Mutating a minibinder against an isochorismatase family protein

A phenylalanine in one of the target's loops lay where both helices of the binder came to rest. The target was an isochorismatase family protein from Pseudomonadota, possibly a single domain of it, and the minibinder had 72 residues.

The target sequence: MQPETAPIGGEPVIPKQTNSAFIGTDLEQKLRNNGLDALVVAGVITNNSVEATVRMAGNLGFQVWLVADGCFTFARTDWNGSARSAEDVHAMSLANLDGEYCTVVTADALLSALG

The starting binder: SRLRRLPEFYFFPDKDGDPVLIVRQLSRSPEFKRIFREIIDAIREAGRSPADDPEELIRDLSERIDEILRRN

Folding the sequences together gives this model.
Amino acid sequence: MQPETAPIGGEPVIPKQTNSAFIGTDLEQKLRNNGLDALVVAGVITNNSVEATVRMAGNLGFQVWLVADGCFTFARTDWNGSARSAEDVHAMSLANLDGEYCTVVTADALLSALG
Amino acid sequence: SRLRRLPEFYFFPDKDGDPVLIVRQLSRSPEFKRIFREIIDAIREAGRSPADDPEELIRDLSERIDEILRRN
Repeated sequence: MQPETAPIGGEPVIPKQTNSAFIGTDLEQKLRNNGLDALVVAGVITNNSVEATVRMAGNLGFQVWLVADGCFTFARTDWNGSARSAEDVHAMSLANLDGEYCTVVTADALLSALG
Repeated sequence: SRLRRLPEFYFFPDKDGDPVLIVRQLSRSPEFKRIFREIIDAIREAGRSPADDPEELIRDLSERIDEILRRN
């Protein structure tokens, strides 16, 4: 993993056992201890680990940016039995999160804002 | 900086394959932007692939993200 066995600061790879990156990890403590009150989220799948992590981050008071084109999911059957494409599932998850728990952005918009 | 070994990225692999990437600190550095874009491109590519085996797809993506982070 790391070329050295005694890293300064911490490991960038932190295993998780639940959908939320905050549960069973020291993520919140690491962010608070470094004075960080914002974070960017990407990953898979949109409606599971990404959504769980975004919702928890928002509830914990972090400013959250969610990278729309840095997440994906799969098709599934909704609760009423209707088939939903991966794109539909993804879009609904983003819609449920945007403005309530995070600000949804594209990767290019985020990088452009950096300068 | 690279000297501090405090990367802008935390990566959260899941043994069942639902990885999440957290960027804790954004940077204007070309190195950060390159690594960030490389990871996002990997996710986009995986999401455009036919999902014959979603578990394997996600596991392969997780390994790719881990490799990107290790070499940087």

Every structure and binding outcome here came from computational prediction, not measurement.

That phenylalanine was target Phe72. Elsewhere, the binder's first strand paired with target residues 12 to 16, and its second with residues 40 to 44. Mutations were always in the binder, and each mutant was compared with the parent sequence, the best design up to that point.

Following p.Arg28Asp, the complex was predicted to be equally stable, and the parent stayed. This loop arginine had hydrogen-bonded to the backbone of target Leu114. Aspartate lost the bond but still touched the leucine, suggesting that the bond mattered little.

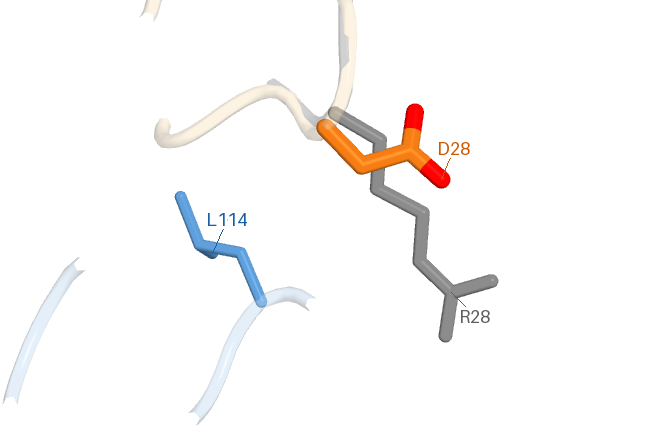
Here p.Arg28Asp is shown beside target Leu114, with the old side chain gray, the new one orange and the target blue. Only one of the repeated predictions is pictured each time, with dashes for its possible hydrogen bonds; a bond that most other predictions lack is treated as absent in the text.

With p.Pro19Gly, the parent was outperformed as a predicted binder. Glycine, in the second strand, gave up proline's side-chain contact with target Val44 but kept the backbone hydrogen bond. Neighbouring binder Asp18 rearranged its hydrogen bonds around target Ser49, so removing the rigid ring perhaps let the strand settle. This mutant became the parent sequence.

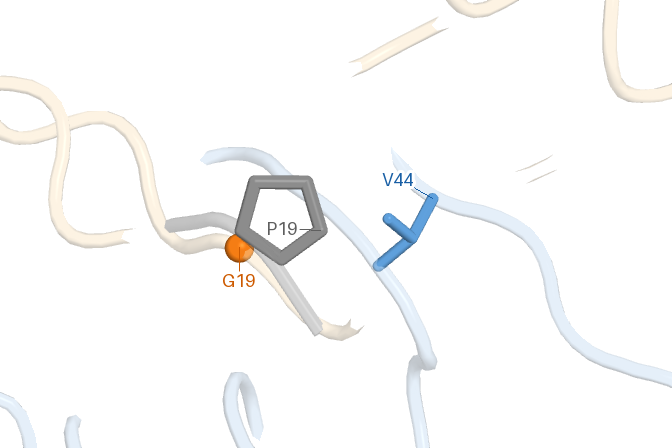
The mutation p.Pro19Gly is shown with target Val44.

The p.Phe32Met variant's predicted affinity sank below the parent's, and it was dropped. Phenylalanine in the first helix had rested against target Leu114, whereas methionine found no lasting contact. The broad ring probably reached that leucine better than a flexible chain could.

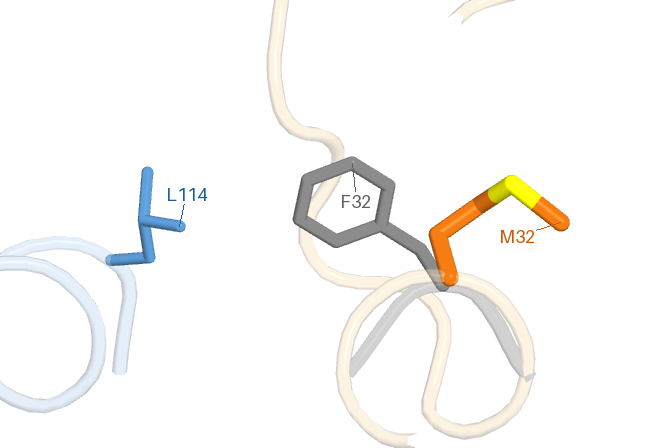
Target Leu114 appears beside p.Phe32Met.

Following p.Arg4Gly+p.Phe11Leu, the modelled complex was about as stable, and neither mutation was kept. Loop position 4 had no regular contact before or after. Leucine in the first strand preserved the backbone bonds to target Pro12 and Ile14 and the contact with Val13, none of which seemed to need a ring.

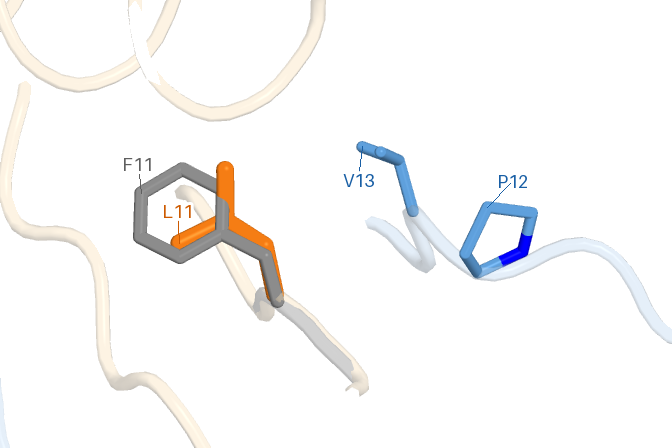
This view shows p.Phe11Leu with target Pro12 and Val13.

Against p.Phe9Trp+p.Arg37Leu, the parent remained by far the better predicted binder. Both aromatics at strand position 9 merely grazed target Pro12. In the first helix, leucine exchanged arginine's salt bridge to target Asp108 for contact with Leu111. Either the added bulk or the lost charge could have been responsible.

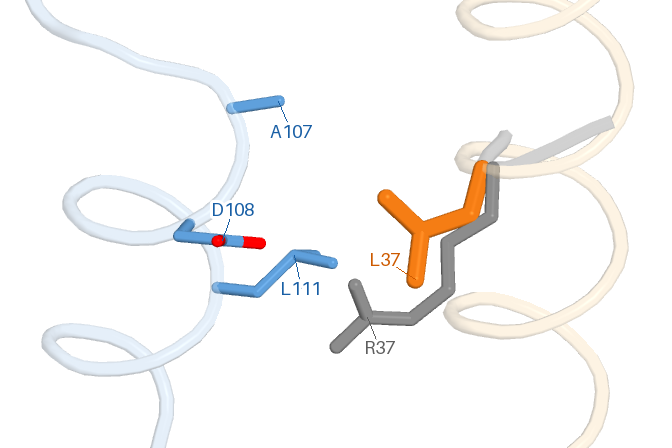
Target Ala107, Asp108 and Leu111 are drawn around p.Arg37Leu.

The p.Phe11Trp+p.Arg28Glu variant's computed affinity stayed level, leaving the parent in place. Tryptophan kept the strand pairing and the contact with target Val13. Glutamate, like aspartate earlier, touched target Leu114 without bonding to its backbone. Both positions appeared tolerant of these exchanges.

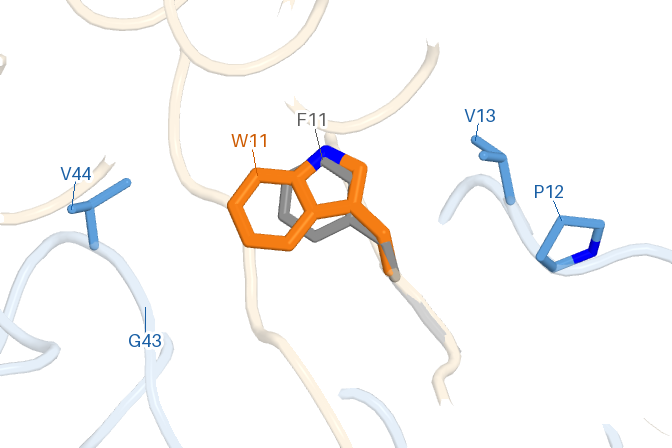
Here p.Phe11Trp is seen with target Pro12, Val13, Gly43 and Val44.

Following p.Arg28Trp, the complex was predicted to be less stable, and the mutant was discarded. Tryptophan lost the hydrogen bond to target Leu114 and spread over Val40, Leu111 and Leu114, while binder Leu26 lost hold of target Val40 and Leu110. Since the acids had shed the same bond harmlessly, crowding of Leu26 was the likelier cause.

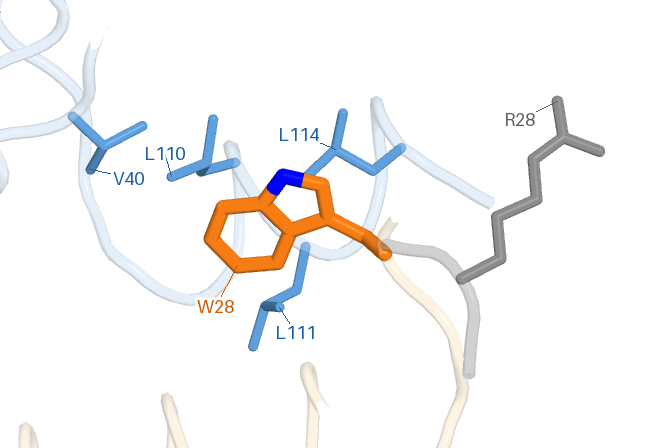
The mutation p.Arg28Trp is shown with target Val40, Leu110, Leu111 and Leu114.

With p.Gly47Ser, the parent was matched as a predicted binder and retained. Glycine in the first helix had only brushed target Phe72. Serine made fuller contact, but a small polar group presumably had little to offer an aromatic ring.

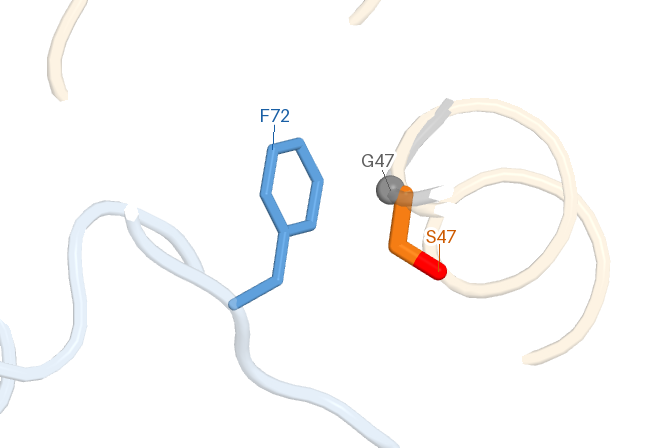
Target Phe72 is drawn beside p.Gly47Ser.

The p.Asp18Ser+p.Arg37Lys variant's predicted affinity stayed level, so the parent stood. Serine kept a hydrogen bond to target Ser49 but lost aspartate's contact with Val44 and its bonds to the Ile45 and Ser49 backbone. Lysine lay against target Leu111 without bridging to Asp108. That salt bridge thus looked dispensable, and its loss alone seemed a poor explanation for the result with p.Phe9Trp+p.Arg37Leu.

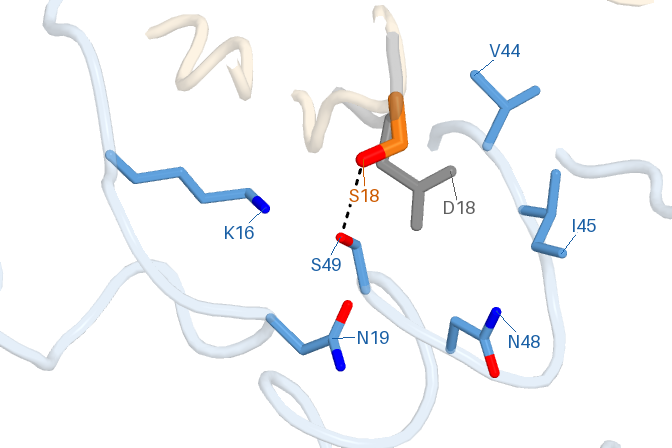
This view shows p.Asp18Ser among target Lys16, Asn19, Val44, Ile45, Asn48 and Ser49.

Following p.Leu21Val+p.Arg44Val, the computed complex was equally stable, and the parent was kept. Valine in the second strand preserved both the backbone bond and the contact with target Ala42. In the first helix, valine lost arginine's salt bridge and hardly reached target Asp69, so this charge pair also seemed optional.

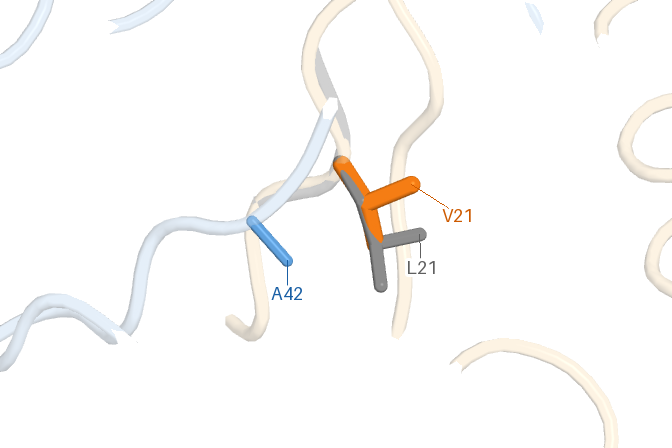
Here p.Leu21Val appears with target Ala42.

Against p.Ile43Lys, the parent was much the better predicted binder and stayed. Isoleucine in the first helix had nestled against target Gly70, Cys71 and Phe72. Lysine left them for target Ala42 and Gly43, probably forfeiting a snug nonpolar fit and bringing in a charge with no partner.

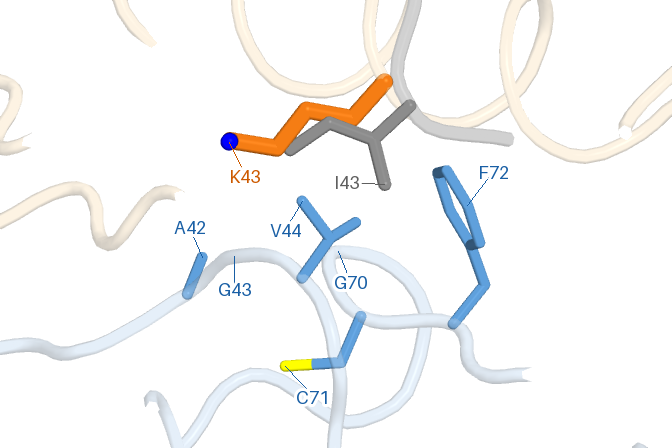
Target Ala42, Gly43, Val44, Gly70, Cys71 and Phe72 surround p.Ile43Lys.

The p.Leu57Ile variant's modelled affinity held level, and it was not adopted. Both isomers, in the second helix, touched target Phe72 and Phe74. Those rings apparently accepted either shape of hydrocarbon.

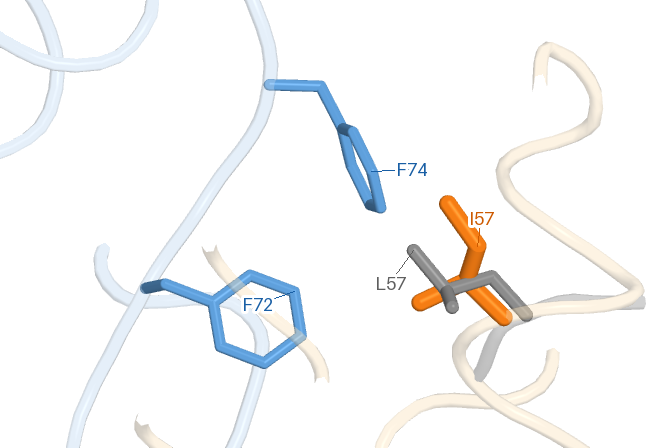
The mutation p.Leu57Ile is shown with target Phe72 and Phe74.

Following p.Phe11Met+p.Phe36Met, the complex was predicted to be far less stable, and both mutations were dropped. Methionine at 11 kept the same strand contacts. In the first helix, Phe36 had covered target Ala107, Leu110 and Leu111, but methionine held only Leu111 and shifted toward Val40. Given the earlier tolerance at 11, suspicion fell on losing the ring at 36, though that was never tested alone.

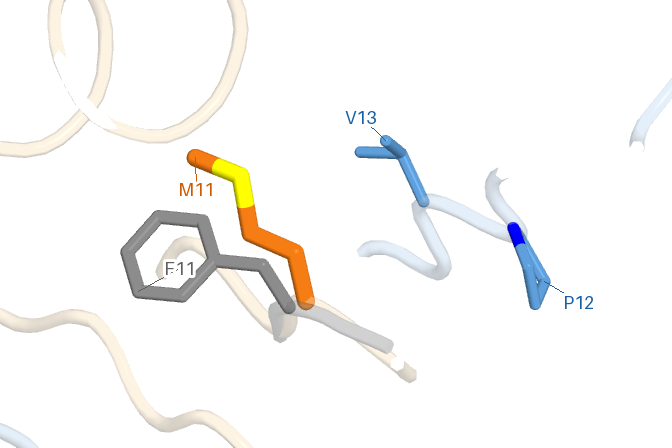
This view shows p.Phe11Met beside target Pro12 and Val13.

With p.Phe12Tyr, the parent was matched in predicted binding and remained. The first-strand ring still lay among target Ile14, Lys16, Ala21, Thr25 and Leu27. Its new hydroxyl bonded to target Asp26, perhaps repaying no more than the cost of leaving water.

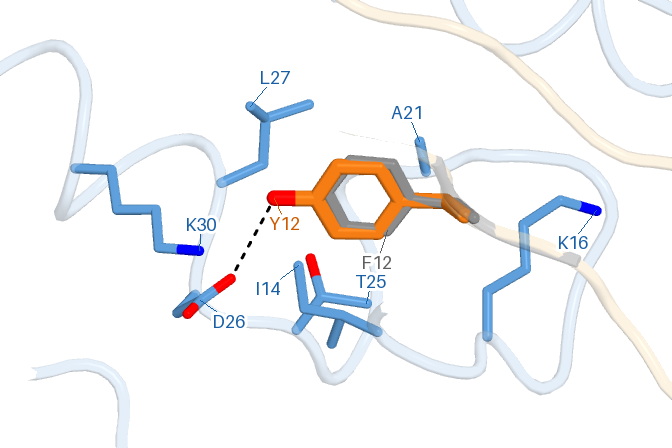
Here p.Phe12Tyr is drawn with target Ile14, Lys16, Ala21, Thr25, Asp26, Leu27 and Lys30.

The p.Leu21Met+p.Phe32Leu variant's predicted affinity fell below the parent's, and it was set aside. Methionine preserved the contacts with target Ala42. Leucine at 32 lost target Leu114, as did binder Arg28. The echo of p.Phe32Met pointed toward the missing ring, without clearing position 21.

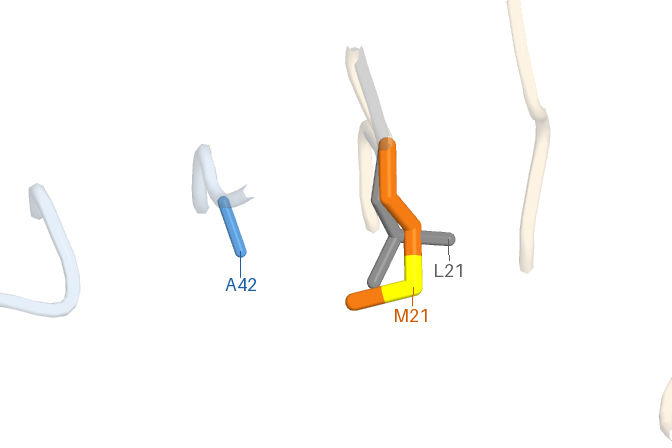
Target Ala42 appears beside p.Leu21Met.

Following p.Asp18Glu+p.Pro54Glu, the modelled complex was more stable. The longer acid in the second strand kept aspartate's contacts with target Val44, Ile45 and Ser49 and added a hydrogen bond to Asn48. In the second helix, glutamate touched target Phe74 as proline had, while binder Ile58 gained contact with target Val44 and Phe72. Longer reach or a resettled helix could have helped, and neither mutation was isolated. Both entered the new parent sequence.

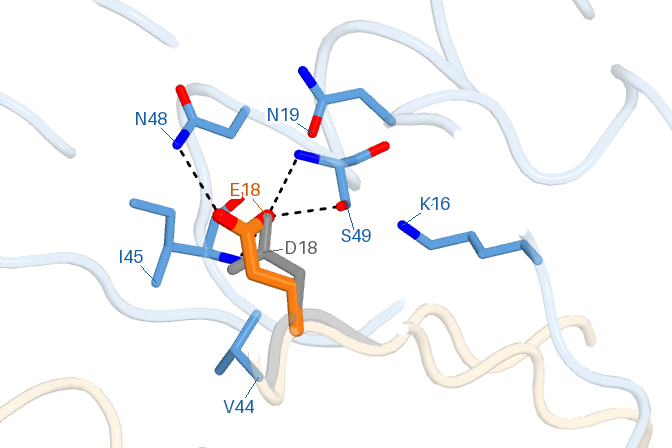
The mutation p.Asp18Glu is shown among target Lys16, Asn19, Val44, Ile45, Asn48 and Ser49.

Against p.Tyr10Asp+p.Ile22Lys, the new parent remained by far the better predicted binder. Tyr10 in the first strand had touched target Glu11, Pro12, Ile14 and Lys30, and Ile22 in the second had met Leu27, Leu39 and Val41. The mutant bound in a different pose, with Asp10 pairing with target Val40 and Ala42, and Lys22 skimming Glu11 and Pro12. Charging these largely nonpolar contacts probably upset the original arrangement, though the blame could not be divided.

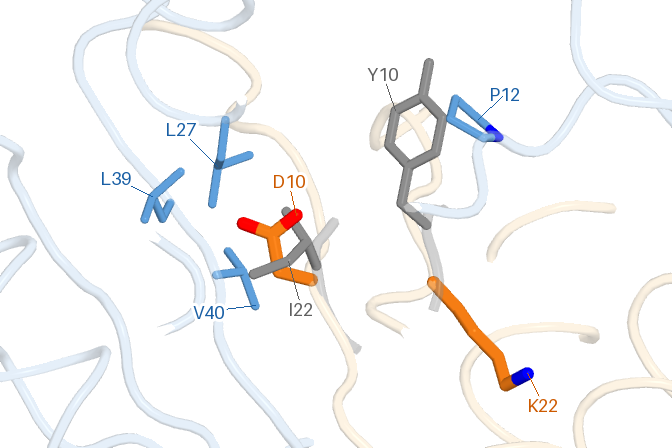
For p.Tyr10Asp+p.Ile22Lys, the old binder is laid onto the new pose, with target Pro12, Leu27, Leu39 and Val40 drawn.

The p.Ile40Leu variant's computed affinity stayed level, and the parent continued. Isoleucine in the first helix had sat against target Gly70 and Ala107. Leucine touched these only lightly, along with Ala42 and Val67, so a looser nonpolar fit appeared sufficient.

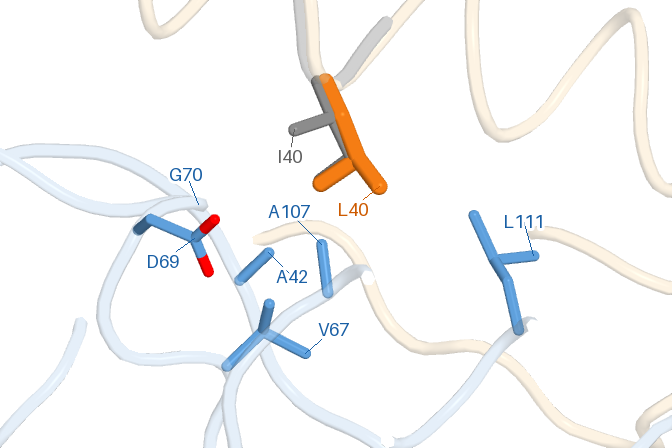
Target Ala42, Val67, Asp69, Gly70, Ala107 and Leu111 are drawn around p.Ile40Leu.

Following p.Ala46Val, the complex was predicted to be equally stable, and the mutation was not kept. Both residues, in the first helix, touched target Phe72, which seemed to have room for valine without rewarding it.

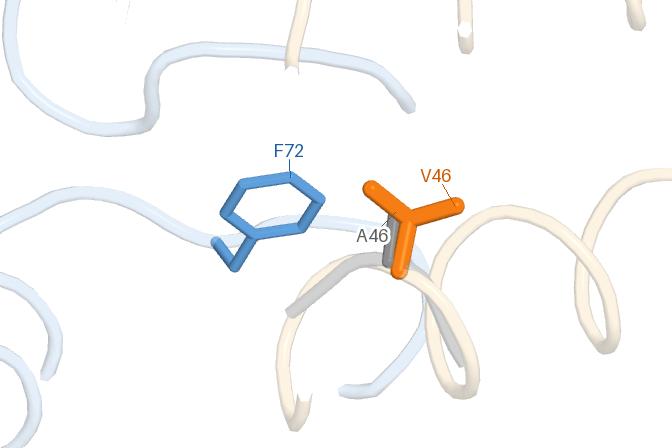
This view shows p.Ala46Val with target Phe72.

The best design overall was therefore p.Asp18Glu+p.Pro19Gly+p.Pro54Glu, predicted to bind far better than the starting binder, with a confidently modelled interface.

Its sequence: SRLRRLPEFYFFPDKDGEGVLIVRQLSRSPEFKRIFREIIDAIREAGRSPADDEEELIRDLSERIDEILRRN

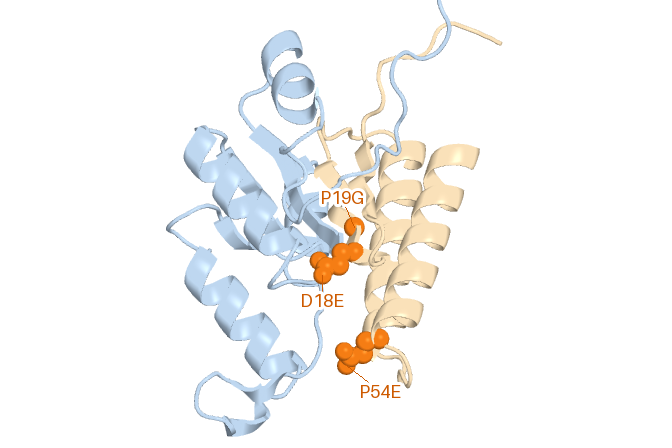
The whole final complex is shown with the target pale blue, the binder pale orange and the side chains that differ from the start as orange spheres.

So what did this target want? The predictions favored two binder strands paired with its backbone, with nonpolar side chains alongside: an aromatic at binder position 12 and, on the evidence of one double mutant, Tyr10 and Ile22. They favored glycine over proline at 19, and glutamates at 18 and 54 taken together. On the binder's helices they favored isoleucine at 43 and hydrocarbon side chains at 57, 58 and 61 around target Phe72 and Phe74, with phenylalanine at 32 and probably 36 facing the target's leucines at 110, 111 and 114.

The salt bridges from binder positions 37 and 44 appeared optional, and positions 11, 40, 46 and 47 accepted some variation. The predictions argued against lysine at 43, charges at 10 and 22 together, tryptophan at 28, the pairing of Trp9 with Leu37, and trading the first helix's phenylalanines for slimmer chains.